# HTH hxlR-type domain-containing protein: design review of an antibody Fv

The target is an HTH hxlR-type domain-containing protein from Actinomycetes, and the sequence here may be one domain of it.

Target sequence: MVGHAPARDQDDGPLADCPDSALVPPGHEPHCPVDITIATLGGRWTPLVLREFLRRGQATYSELSAALPALSDKVLSDRLAQLTSAGVIERHRTPGWPPRVRYLLTSQGRALEPVVRSMWEWGTARRDALS

Starting antibody, heavy-chain then light-chain variable domain: VH: EVQLVQSGAEVKKPGASVKVSCKASGYSVLHYLMYWVRQAPGQGLEWIGEIEYHTGIANFNEKFKSRATLTVDTSTSTAYLELSSLRSEDTAVYYCARMDEEFYWGQGTLVTVSS VL: DIQMTQSPSSLSASVGDRVTITCKASQNINNYLAWFQQKPGKAPKGLIRSASTLLSGVPSRFSGSGSGTDFTLTISSLQPEDFATYYCQQGYSLPFTFGQGTKVEIK

Backbone model:
């Protein structure tokens, strides 16, 4: 009997075997793509902040605060910092007085649109089933 | 009325650090930047950096970037400038300022660096 | 860094004189220029932002003009309280540099 080939990179779909954190030796970092996405979008409000950027392309703090009135200033600020650090948005300060600070969606951030769209579609279907 | 009130004068030795405070009142600080500027005795004005209250994001004059730290405490409406590895040429009056549609300045904080 | 050069470095004038101070930027800064007045022992006071916009509470004898690289502060009729040092500052790009100052003294 020919030896069985090890698991191949052919199994690379969204349900492909990611290193289970329970099976990864201590000190190894799992490279599961879902974990990378969670690190970028973690927190209840982060996808909703990103959605505002996907709708607008850019926003000021005041525009985001008005669009998301349930967020405290602390939470909104933390999510803006998180998305900026991940390269999803860029902070731009205009010259002169008054300075205007806007956050612009990057091309990397735009590439998250299918993720947010899937969240929206699933949530819409669930909301409609519950009514 | 808008007021910016700074901490009192400091005397430091070379190699030490100093932390200057700037307490804002009379407006909501969250939507504004705080600027820091210094002036050596008998000299002109030098821009150090700026900080945004609600994000804590700061920009610096590269001259100071390795030694300067800007922070804010939104609960007390207070901004801070910390300057480390002090030298005699850091002797100056340090100002905070809000420069938006209108300009407001703190009263200044003299920092003297002497052996 | 954008260099801001003021002229003159100092001047002597009498009450009632028209005073003109110039500020030259080492590169185009559009209209992103501010003017400040400073008296000895005091913090600077803003006069003008965006080259020509007078700040609140600033007397109408102060005016600013210019764009690009060449800017002018004019005091149309100098008053006793106007004897001070004047600074320009560019707000175009980091670091936001100041001119070296112009001292206006009593003749």
């Amino acid at each position: 009997m020919v030896g069985h080939a090890p698991a191949r990179d052919q199994d690379d779909g969204p349900l492909a075997d990611c290193p289970d954190s329970a099976l990864v030796p201590p000190g190894h970092e799992p490279h599961c793509p879902v974990d990378i996405t969670i690190a970028t979008l973690g927190g209840r409000w982060t996808p909703l902040v990103l959605r505002e950027f996907l709708r607008r392309g850019q926003a000021t703090y005041s525009e985001l605060s008005a669009a998301l009135p349930a967020l405290s200033d602390k939470v909104l600020s933390d999510r803006l910092a998180q998305l900026t650090s991940a390269g999803v948005i860029e902070r731009h300060r205009t010259p002169g007085w008054p300075p205007r600070v806007r956050y612009l969606l990057t091309s990397q951030g735009r590439a998250l649109e299918p993720v947010v769209r899937s969240m929206w579609e699933w949530g819409t279907a669930r909301r409609d089933a519950l009514s | 009325e808008v007021q910016l009130v700074q901490s009192g004068a400091e005397v430091k030795k070379p190699g030490a650090s100093v932390k200057v405070s700037c307490k804002a009142s009379g407006y909501s600080v969250l939507h504004y930047l705080m600027y820091w500027v210094r002036q050596a005795p008998g000299q002109g004005l030098e821009w150090i950096g700026e900080i945004e209250y609600h994000t804590g994001i700061a920009n610096f004059n590269e001259k100071f970037k390795s030694r300067a730290t800007l922070t804010v405490d939104t609960s007390t409406s207070t901004a801070y400038l910390e300057l480390s590895s002090l030298r005699s040429e850091d002797t100056a009056v340090y100002y905070c300022a809000r420069m938006d549609e209108e300009f407001y300045w703190g009263q200044g904080t003299l920092v003297t660096v002497s052996s | 860094d954008i260099q801001m050069t003021q002229s003159p470095s100092s001047l002597s004038a009498s009450v009632g004189d028209r005073v003109t101070i110039t500020c030259k930027a080492s590169q185009n800064i559009n209209n992103y220029l501010a003017w400040f007045q400073q008296k000895p022992g005091k913090a600077p006071k803003g006069l003008i932002r965006s080259a020509s916009t007078l700040l609140s509470g600033v007397p109408s004898r102060f005016s600013g003009s210019g764009s690009g690289t060449d800017f002018t502060l004019t005091i149309s009729s100098l008053q006793p309280e106007d004897f001070a040092t004047y600074y320009c500052q560019q707000g175009y790009s980091l670091p936001f540099t100041f001119g070296q100052g112009t001292k206006v003294e009593i003749k």

Every structure and every binding outcome described here is computed by a model; none has been measured. Residues are numbered sequentially along each chain shown.

## Heavy-chain Leu30 to asparagine, heavy-chain Glu52 to aspartate, light-chain Leu94 to phenylalanine

This variant puts asparagine in place of heavy-chain Leu30, aspartate in place of heavy-chain Glu52 and phenylalanine in place of light-chain Leu94. Predicted binding is essentially unchanged, and the starting design remains the running best. In the first heavy-chain CDR, Leu30 packs against target Asp73; Asn30 instead makes a backbone hydrogen bond to target Arg91. In the second CDR, Asp52 keeps the salt bridge with Arg91 but gives up Glu52's contacts with target Val101 and Tyr103. Light-chain Phe94 adds only a marginal touch on target Arg93. The whole pose shifts, with contacts won and lost elsewhere, so the result can't be assigned to any one replacement.

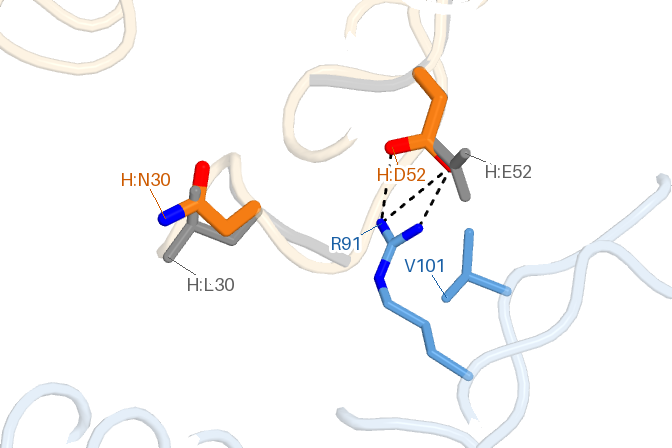
Heavy-chain Glu52 to aspartate and Leu30 to asparagine near target Arg91 and Val101, with the old binder laid onto the new pose; old side chains are gray, new ones orange and target residues blue. In every panel, a dashed line is a polar contact in that particular model; the discussion ignores those that don't recur across predictions.

## Heavy-chain Glu52 to aspartate, His54 to proline, Met99 to isoleucine

Here aspartate stands in place of heavy-chain Glu52, proline in place of His54 and isoleucine in place of Met99. The variant comes out behind in the prediction and is not carried forward. Asp52 again holds its salt bridge with target Arg91 while losing Val101 and Tyr103. At position 54, in the second CDR, histidine packs on target Tyr61 and makes a backbone hydrogen bond to Ser77; proline in this pose has only a faint contact with Arg91. Ile99, in the third CDR, gains packing on target Pro98 and Pro99. The contacts lost at position 54 may outweigh that gain, though the three replacements are not separated.

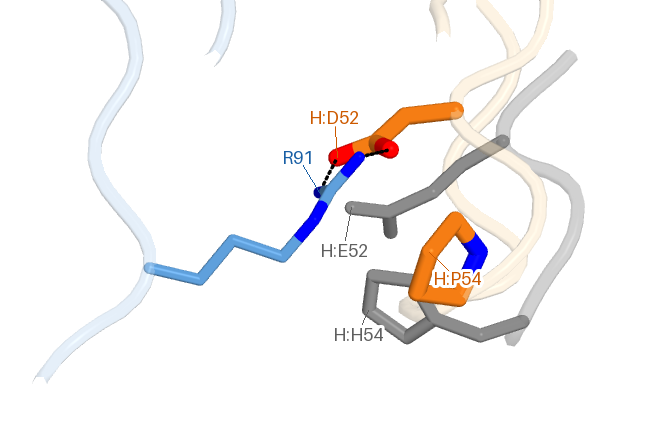
Heavy-chain Glu52 to aspartate and His54 to proline near target Arg91, with the old binder laid onto the new pose.

## Heavy-chain His54 to proline, Met99 to isoleucine, Asp100 to serine

Proline in place of heavy-chain His54 and isoleucine in place of Met99 return, now with Glu52 kept and serine in place of Asp100. This variant is superior by the score and becomes the running best. Pro54 now packs on target Tyr61 and Asp73 and retains the backbone hydrogen bond to Ser77. Ile99 packs on target Trp97 and Pro99, where methionine makes only light contact. Ser100 loses most of Asp100's packing on Pro98. Isoleucine's hydrophobic side chain plausibly suits the tryptophan and proline surface, but the gain belongs to the set of three.

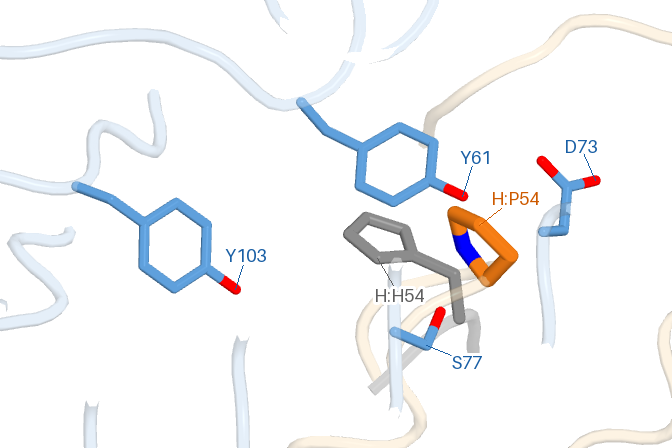
Heavy-chain His54 to proline, with target Tyr61, Asp73, Ser77 and Tyr103.

## Heavy-chain Leu33 to arginine, Ile99 to valine

Arginine in place of heavy-chain Leu33 is combined with valine in place of Ile99. The calculation strongly disfavors this variant, so the running best stands. Leu33, in the first CDR, packs on target Pro99 and Val101. Arg33 still reaches Pro99 but places a positive charge close to target Arg91 and Arg93. Val99 continues to pack on Trp97, trading Pro99 for Pro98. Elsewhere, Tyr35 loses its hydrogen bond to Arg93 and Glu52 loses its hydrogen bond to Tyr103. Repulsion between like charges is a likely contributor, although valine's share is unknown.

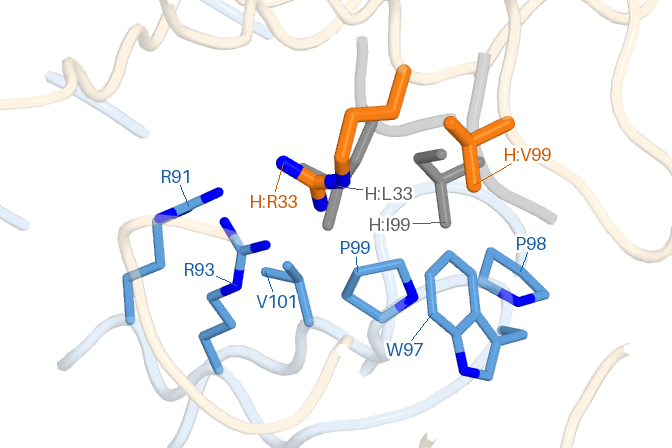
Heavy-chain Leu33 to arginine and Ile99 to valine, with target Arg91, Arg93, Trp97, Pro98, Pro99 and Val101.

## Heavy-chain Thr55 to glutamine, Ile99 to valine

This variant has glutamine in place of heavy-chain Thr55 and valine in place of Ile99. It is inferior by the score, and the running best is kept. Thr55, in the second CDR, packs on target Tyr61. Gln55 does the same and adds a hydrogen bond to Tyr103, but Glu52 loses its own hydrogen bond to that tyrosine. Val99 keeps the packing on Trp97 and Pro99. Packing by Glu101 on Pro98 also disappears, while other contacts with Trp97 appear. The contacts give no clear account of the drop.

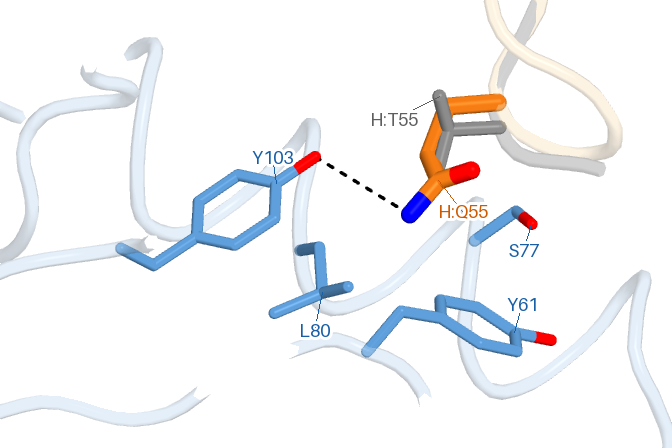
Heavy-chain Thr55 to glutamine, with target Tyr61, Ser77, Leu80 and Tyr103.

## Heavy-chain Leu30 to asparagine

A single replacement, asparagine in place of heavy-chain Leu30, is tested in the running best. Predicted binding is improved, and Asn30 is carried forward. Leu30 only grazes target Tyr61, Ser62 and Ser65 in this pose, whereas Asn30 forms a hydrogen bond to Ser65. A polar side chain probably suits this serine-containing helical surface better than leucine, which has no group able to make that bond.

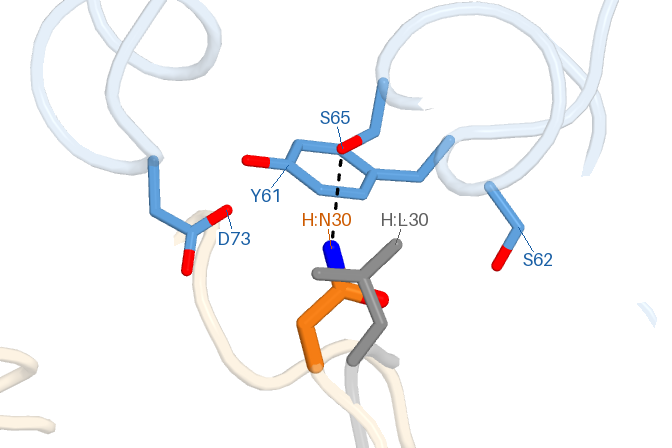
Heavy-chain Leu30 to asparagine, with target Tyr61, Ser62, Ser65 and Asp73.

## Heavy-chain Asn30 to histidine, light-chain Tyr32 to arginine

Histidine takes the place of heavy-chain Asn30, and arginine the place of light-chain Tyr32. The variant comes out behind in the prediction; both original residues stay. His30 packs on target Tyr61 but lacks Asn30's hydrogen bond to Ser65. In the first light-chain CDR, Tyr32 packs on target Pro95 and Gly96 and makes a backbone hydrogen bond to Trp97. Arg32 keeps the packing and gains a hydrogen bond to the backbone of Pro95, but the bond to Trp97 goes. Losing the hydrogen bond to Ser65 may matter, yet the two replacements can't be told apart.

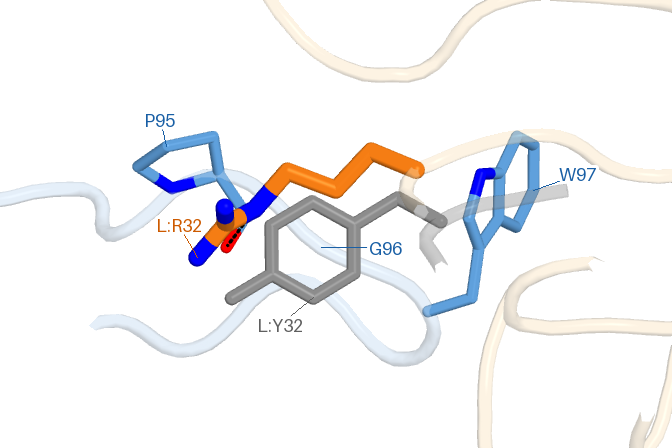
Light-chain Tyr32 to arginine, with target Pro95, Gly96 and Trp97.

## Heavy-chain Tyr35 to leucine

The only replacement is leucine in place of heavy-chain Tyr35, in the first CDR. It is disfavored by the calculation, and tyrosine remains in the running best. Tyr35 hydrogen-bonds to target Arg93; Leu35 has no steady contact with the target. Light-chain Leu94 picks up packing on Arg93, evidently without making good the loss. Leucine has no polar side-chain group with which to replace the hydrogen bond, a plausible reason for the lower ranking.

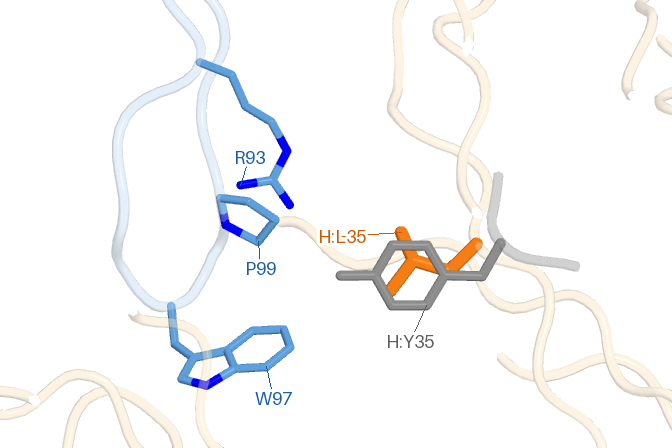
Heavy-chain Tyr35 to leucine, with target Arg93, Trp97 and Pro99.

## Heavy-chain Tyr35 to isoleucine

Isoleucine in place of heavy-chain Tyr35 tests another hydrocarbon side chain at the same position. Predicted binding is greatly reduced, and the running best is unaltered. Ile35, like leucine, leaves no steady target contact where tyrosine hydrogen-bonds to Arg93. Asn30 also loses its hydrogen bond to target Ser65, while Ile99 and light-chain Phe96 gain packing on Pro98 and Trp97 respectively. The absence of a polar group again offers a reasonable explanation, and the additional loss at Ser65 may deepen the penalty.

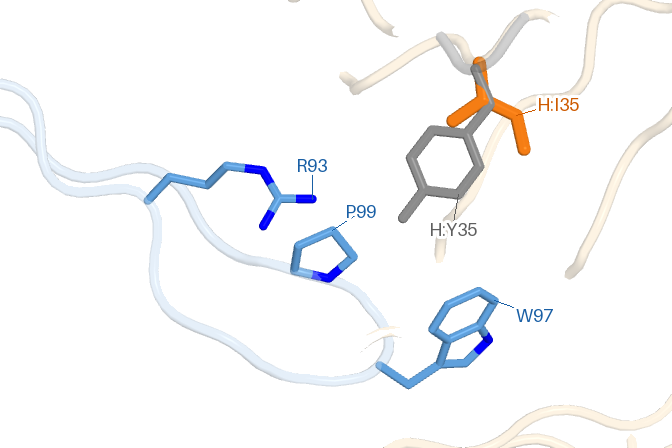
Heavy-chain Tyr35 to isoleucine, with target Arg93, Trp97 and Pro99.

## Heavy-chain Ser100 to isoleucine, light-chain Ser50 to isoleucine

Two serines change together: isoleucine in place of heavy-chain Ser100 and isoleucine in place of light-chain Ser50. This variant is inferior by the score and is set aside. Ile100, in the third heavy-chain CDR, touches target Pro98 as lightly as serine does. Ile50, in the second light-chain CDR, packs on Trp97 where Ser50 makes only slight contact. Nearby, heavy-chain Glu101 loses a salt bridge with target Arg100. That lost charge pairing may help explain why extra hydrophobic contact brings no predicted benefit.

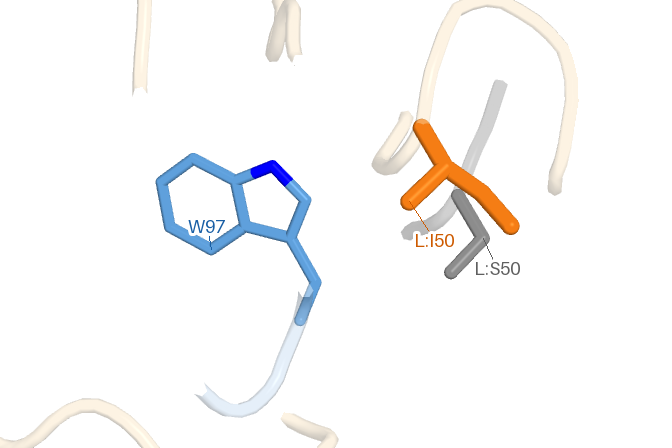
Light-chain Ser50 to isoleucine, with target Trp97.

## Heavy-chain Pro54 to serine, light-chain Leu33 to phenylalanine

Serine replaces heavy-chain Pro54 while phenylalanine replaces light-chain Leu33. The variant falls far behind in the prediction, leaving the running best in place. Pro54 packs on both target Tyr61 and Asp73; Ser54 keeps only Tyr61. Thr55 stops packing on Tyr61, Glu50 stops packing on Arg93, and Asn30 exchanges its hydrogen bond to Ser65 for one to Tyr61. Light-chain Phe33, in the first CDR, makes the same slight contact with Trp97 as leucine. The visible losses lie mostly on the heavy-chain side, but the pairing prevents a firm assignment.

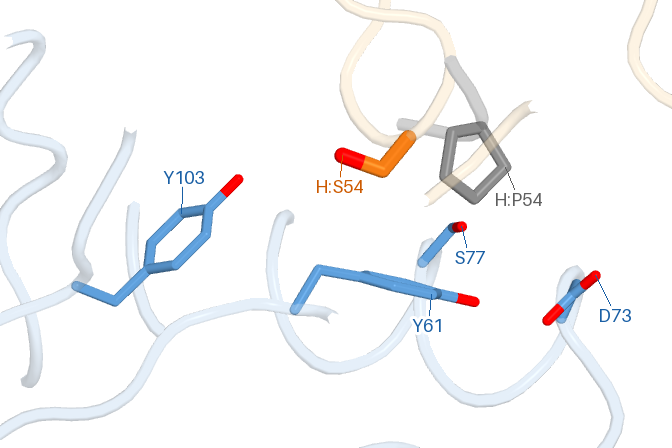
Heavy-chain Pro54 to serine, with target Tyr61, Asp73, Ser77 and Tyr103.

## Light-chain Gly91 to tyrosine

Tyrosine in place of light-chain Gly91, in the third CDR, is the sole replacement. Predicted binding is unchanged, so glycine is retained. Gly91 lies lightly against target Pro95, Gly96 and Trp97, while Tyr91 packs firmly on Gly96 and Trp97. Against this, heavy-chain Tyr35 loses its hydrogen bond to Arg93 and Glu101 its salt bridge with Arg100. The gains and losses may offset each other. If so, the Tyr35 hydrogen bond is useful but not decisive alone.

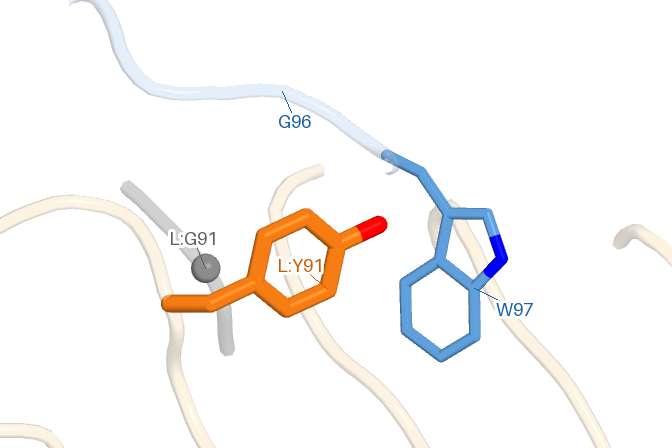
Light-chain Gly91 to tyrosine, with target Gly96 and Trp97.

## Heavy-chain Pro54 to alanine, heavy-chain Ser100 to glutamine, light-chain Gly91 to serine

This variant combines alanine in place of heavy-chain Pro54, glutamine in place of heavy-chain Ser100 and serine in place of light-chain Gly91. It is heavily disfavored by the calculation, and none of the three is adopted. Ala54 packs on target Tyr61 and makes a backbone hydrogen bond to Ser77, but loses Asp73. Gln100 gains packing on Pro98, and Ser91 gains contacts with Gly96 and Trp97. Meanwhile Thr55 loses Tyr61 and Asn30 loses Ser65. Alanine's smaller side chain may fill the site near Asp73 less well, though the replacements are not isolated.

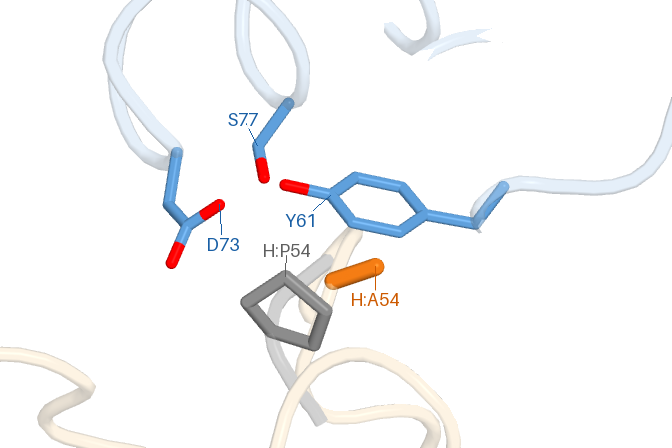
Heavy-chain Pro54 to alanine, with target Tyr61, Asp73 and Ser77.

## Heavy-chain Asn59 to threonine

Threonine in place of heavy-chain Asn59, in the second CDR, is tried alone. It ranks level with the running best, which therefore keeps asparagine. Asn59 skims target Arg91 and Arg93; Thr59 skims only Arg91. Asn30 gains a hydrogen bond to target Asp73. With so little contact before or after, this position probably has small influence.

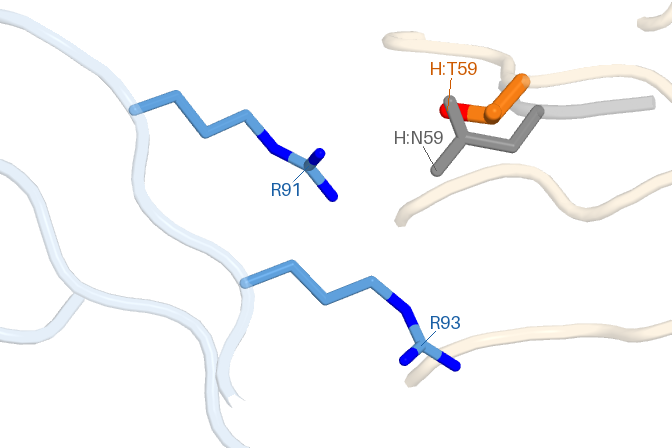
Heavy-chain Asn59 to threonine, with target Arg91 and Arg93.

## Light-chain Leu33 to valine

Valine in place of light-chain Leu33 is the only replacement. The prediction shows no meaningful difference, and leucine stays. Both side chains make the same faint contact with target Trp97, in keeping with an exchange of one hydrophobic residue for a slightly smaller one.

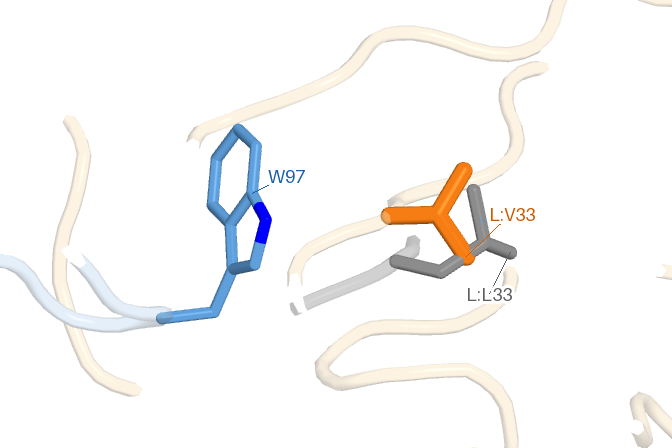
Light-chain Leu33 to valine, with target Trp97.

## Heavy-chain Glu52 to aspartate, light-chain Phe96 to leucine

Aspartate in place of heavy-chain Glu52 reappears, this time with leucine in place of light-chain Phe96. The variant is favored by the calculation and becomes the running best. Asp52 packs on target Arg91 and keeps the salt bridge, while the hydrogen bond to Tyr103 is lost. Leu96, in the third light-chain CDR, only brushes Arg93, where phenylalanine packs. Asn30 gains a hydrogen bond to Ser62, His31 packs on Val101 and Ile99 adds Pro98. Retaining a negative charge opposite Arg91 likely makes the shorter acid acceptable; which replacement drives the gain is unresolved.

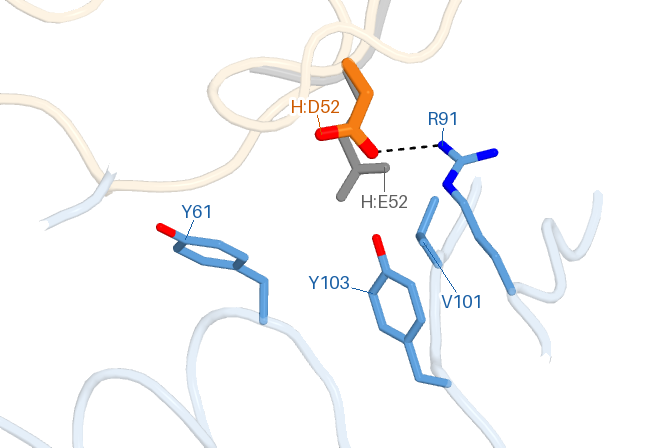
Heavy-chain Glu52 to aspartate, with target Tyr61, Arg91, Val101 and Tyr103.

## Heavy-chain Ser28 to threonine

Threonine in place of heavy-chain Ser28, at the edge of the first CDR, is the single replacement. Predicted binding holds steady, and serine is kept. Neither residue has a steady contact with the target, which fits the lack of effect.

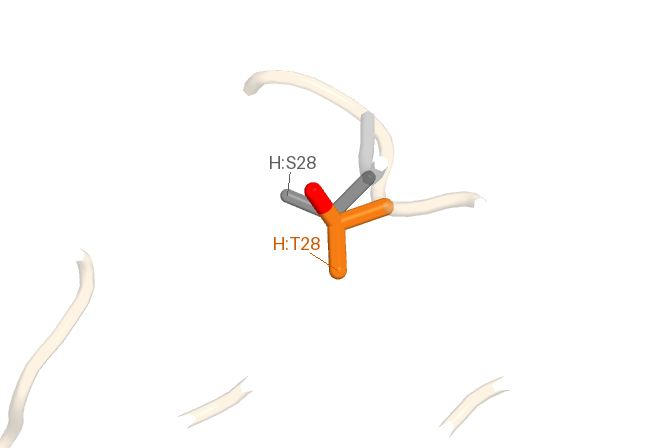
Heavy-chain Ser28 to threonine, with no target residue close enough to be drawn.

## The overall best design

The overall best is the variant with heavy-chain Asn30, Asp52, Pro54, Ile99 and Ser100, and light-chain Leu96. It comes out far ahead of the starting design in the prediction.

Best design, heavy-chain then light-chain variable domain: VH: EVQLVQSGAEVKKPGASVKVSCKASGYSVNHYLMYWVRQAPGQGLEWIGEIDYPTGIANFNEKFKSRATLTVDTSTSTAYLELSSLRSEDTAVYYCARISEEFYWGQGTLVTVSS VL: DIQMTQSPSSLSASVGDRVTITCKASQNINNYLAWFQQKPGKAPKGLIRSASTLLSGVPSRFSGSGSGTDFTLTISSLQPEDFATYYCQQGYSLPLTFGQGTKVEIK

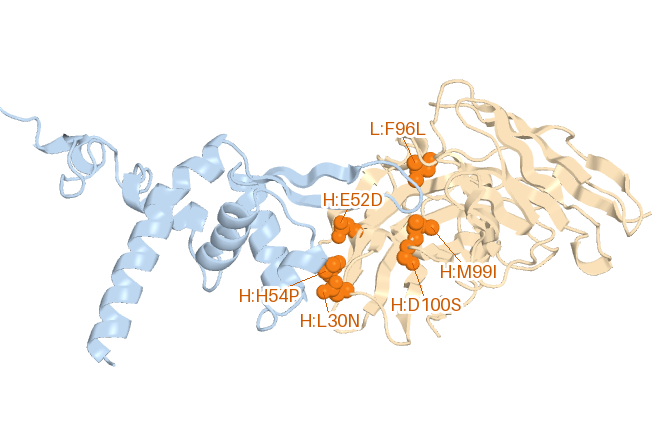
The whole final complex, with the target pale blue, the binder pale orange and the side chains that differ from the start as orange spheres.

## What this target wants from a binder

The predictions favor acidic side chains facing the target's arginines: heavy-chain Glu50 pairs with Arg93 and Asp52 with Arg91. Either acid at position 52 can hold that salt bridge, and its ranking depends on the accompanying replacements. Adding positive charge nearby, as with Arg33, looks unwise, although that test also changed position 99.

Near the target's Tyr61, Ser62 and Ser65, a small polar residue at heavy-chain position 30 is the best supported choice, since asparagine improves the prediction on its own. Proline at position 54 packs on Tyr61 and Asp73. Serine and alanine there both accompany large predicted losses, always alongside other replacements, so proline is the cautious choice.

Around Trp97 and the neighboring prolines, the predictions favor a hydrophobic residue at heavy-chain position 99. Isoleucine is in the best design, and valine appears only in weaker variants with other changes. Tyr35 deserves protection, because leucine and isoleucine each reduce predicted binding when tested alone; in the final pose it packs on Trp97. On the light chain, Tyr32, Ala34, Arg49 and Ser50 also meet Trp97, but more hydrophobic bulk there is not reliably rewarded.

Heavy-chain positions 28 and 59 and light-chain position 33 seem tolerant of the conservative single replacements tried, so they offer little leverage. Effort is better spent preserving the acidic pairings, the polar contact at position 30 and the packing around Trp97.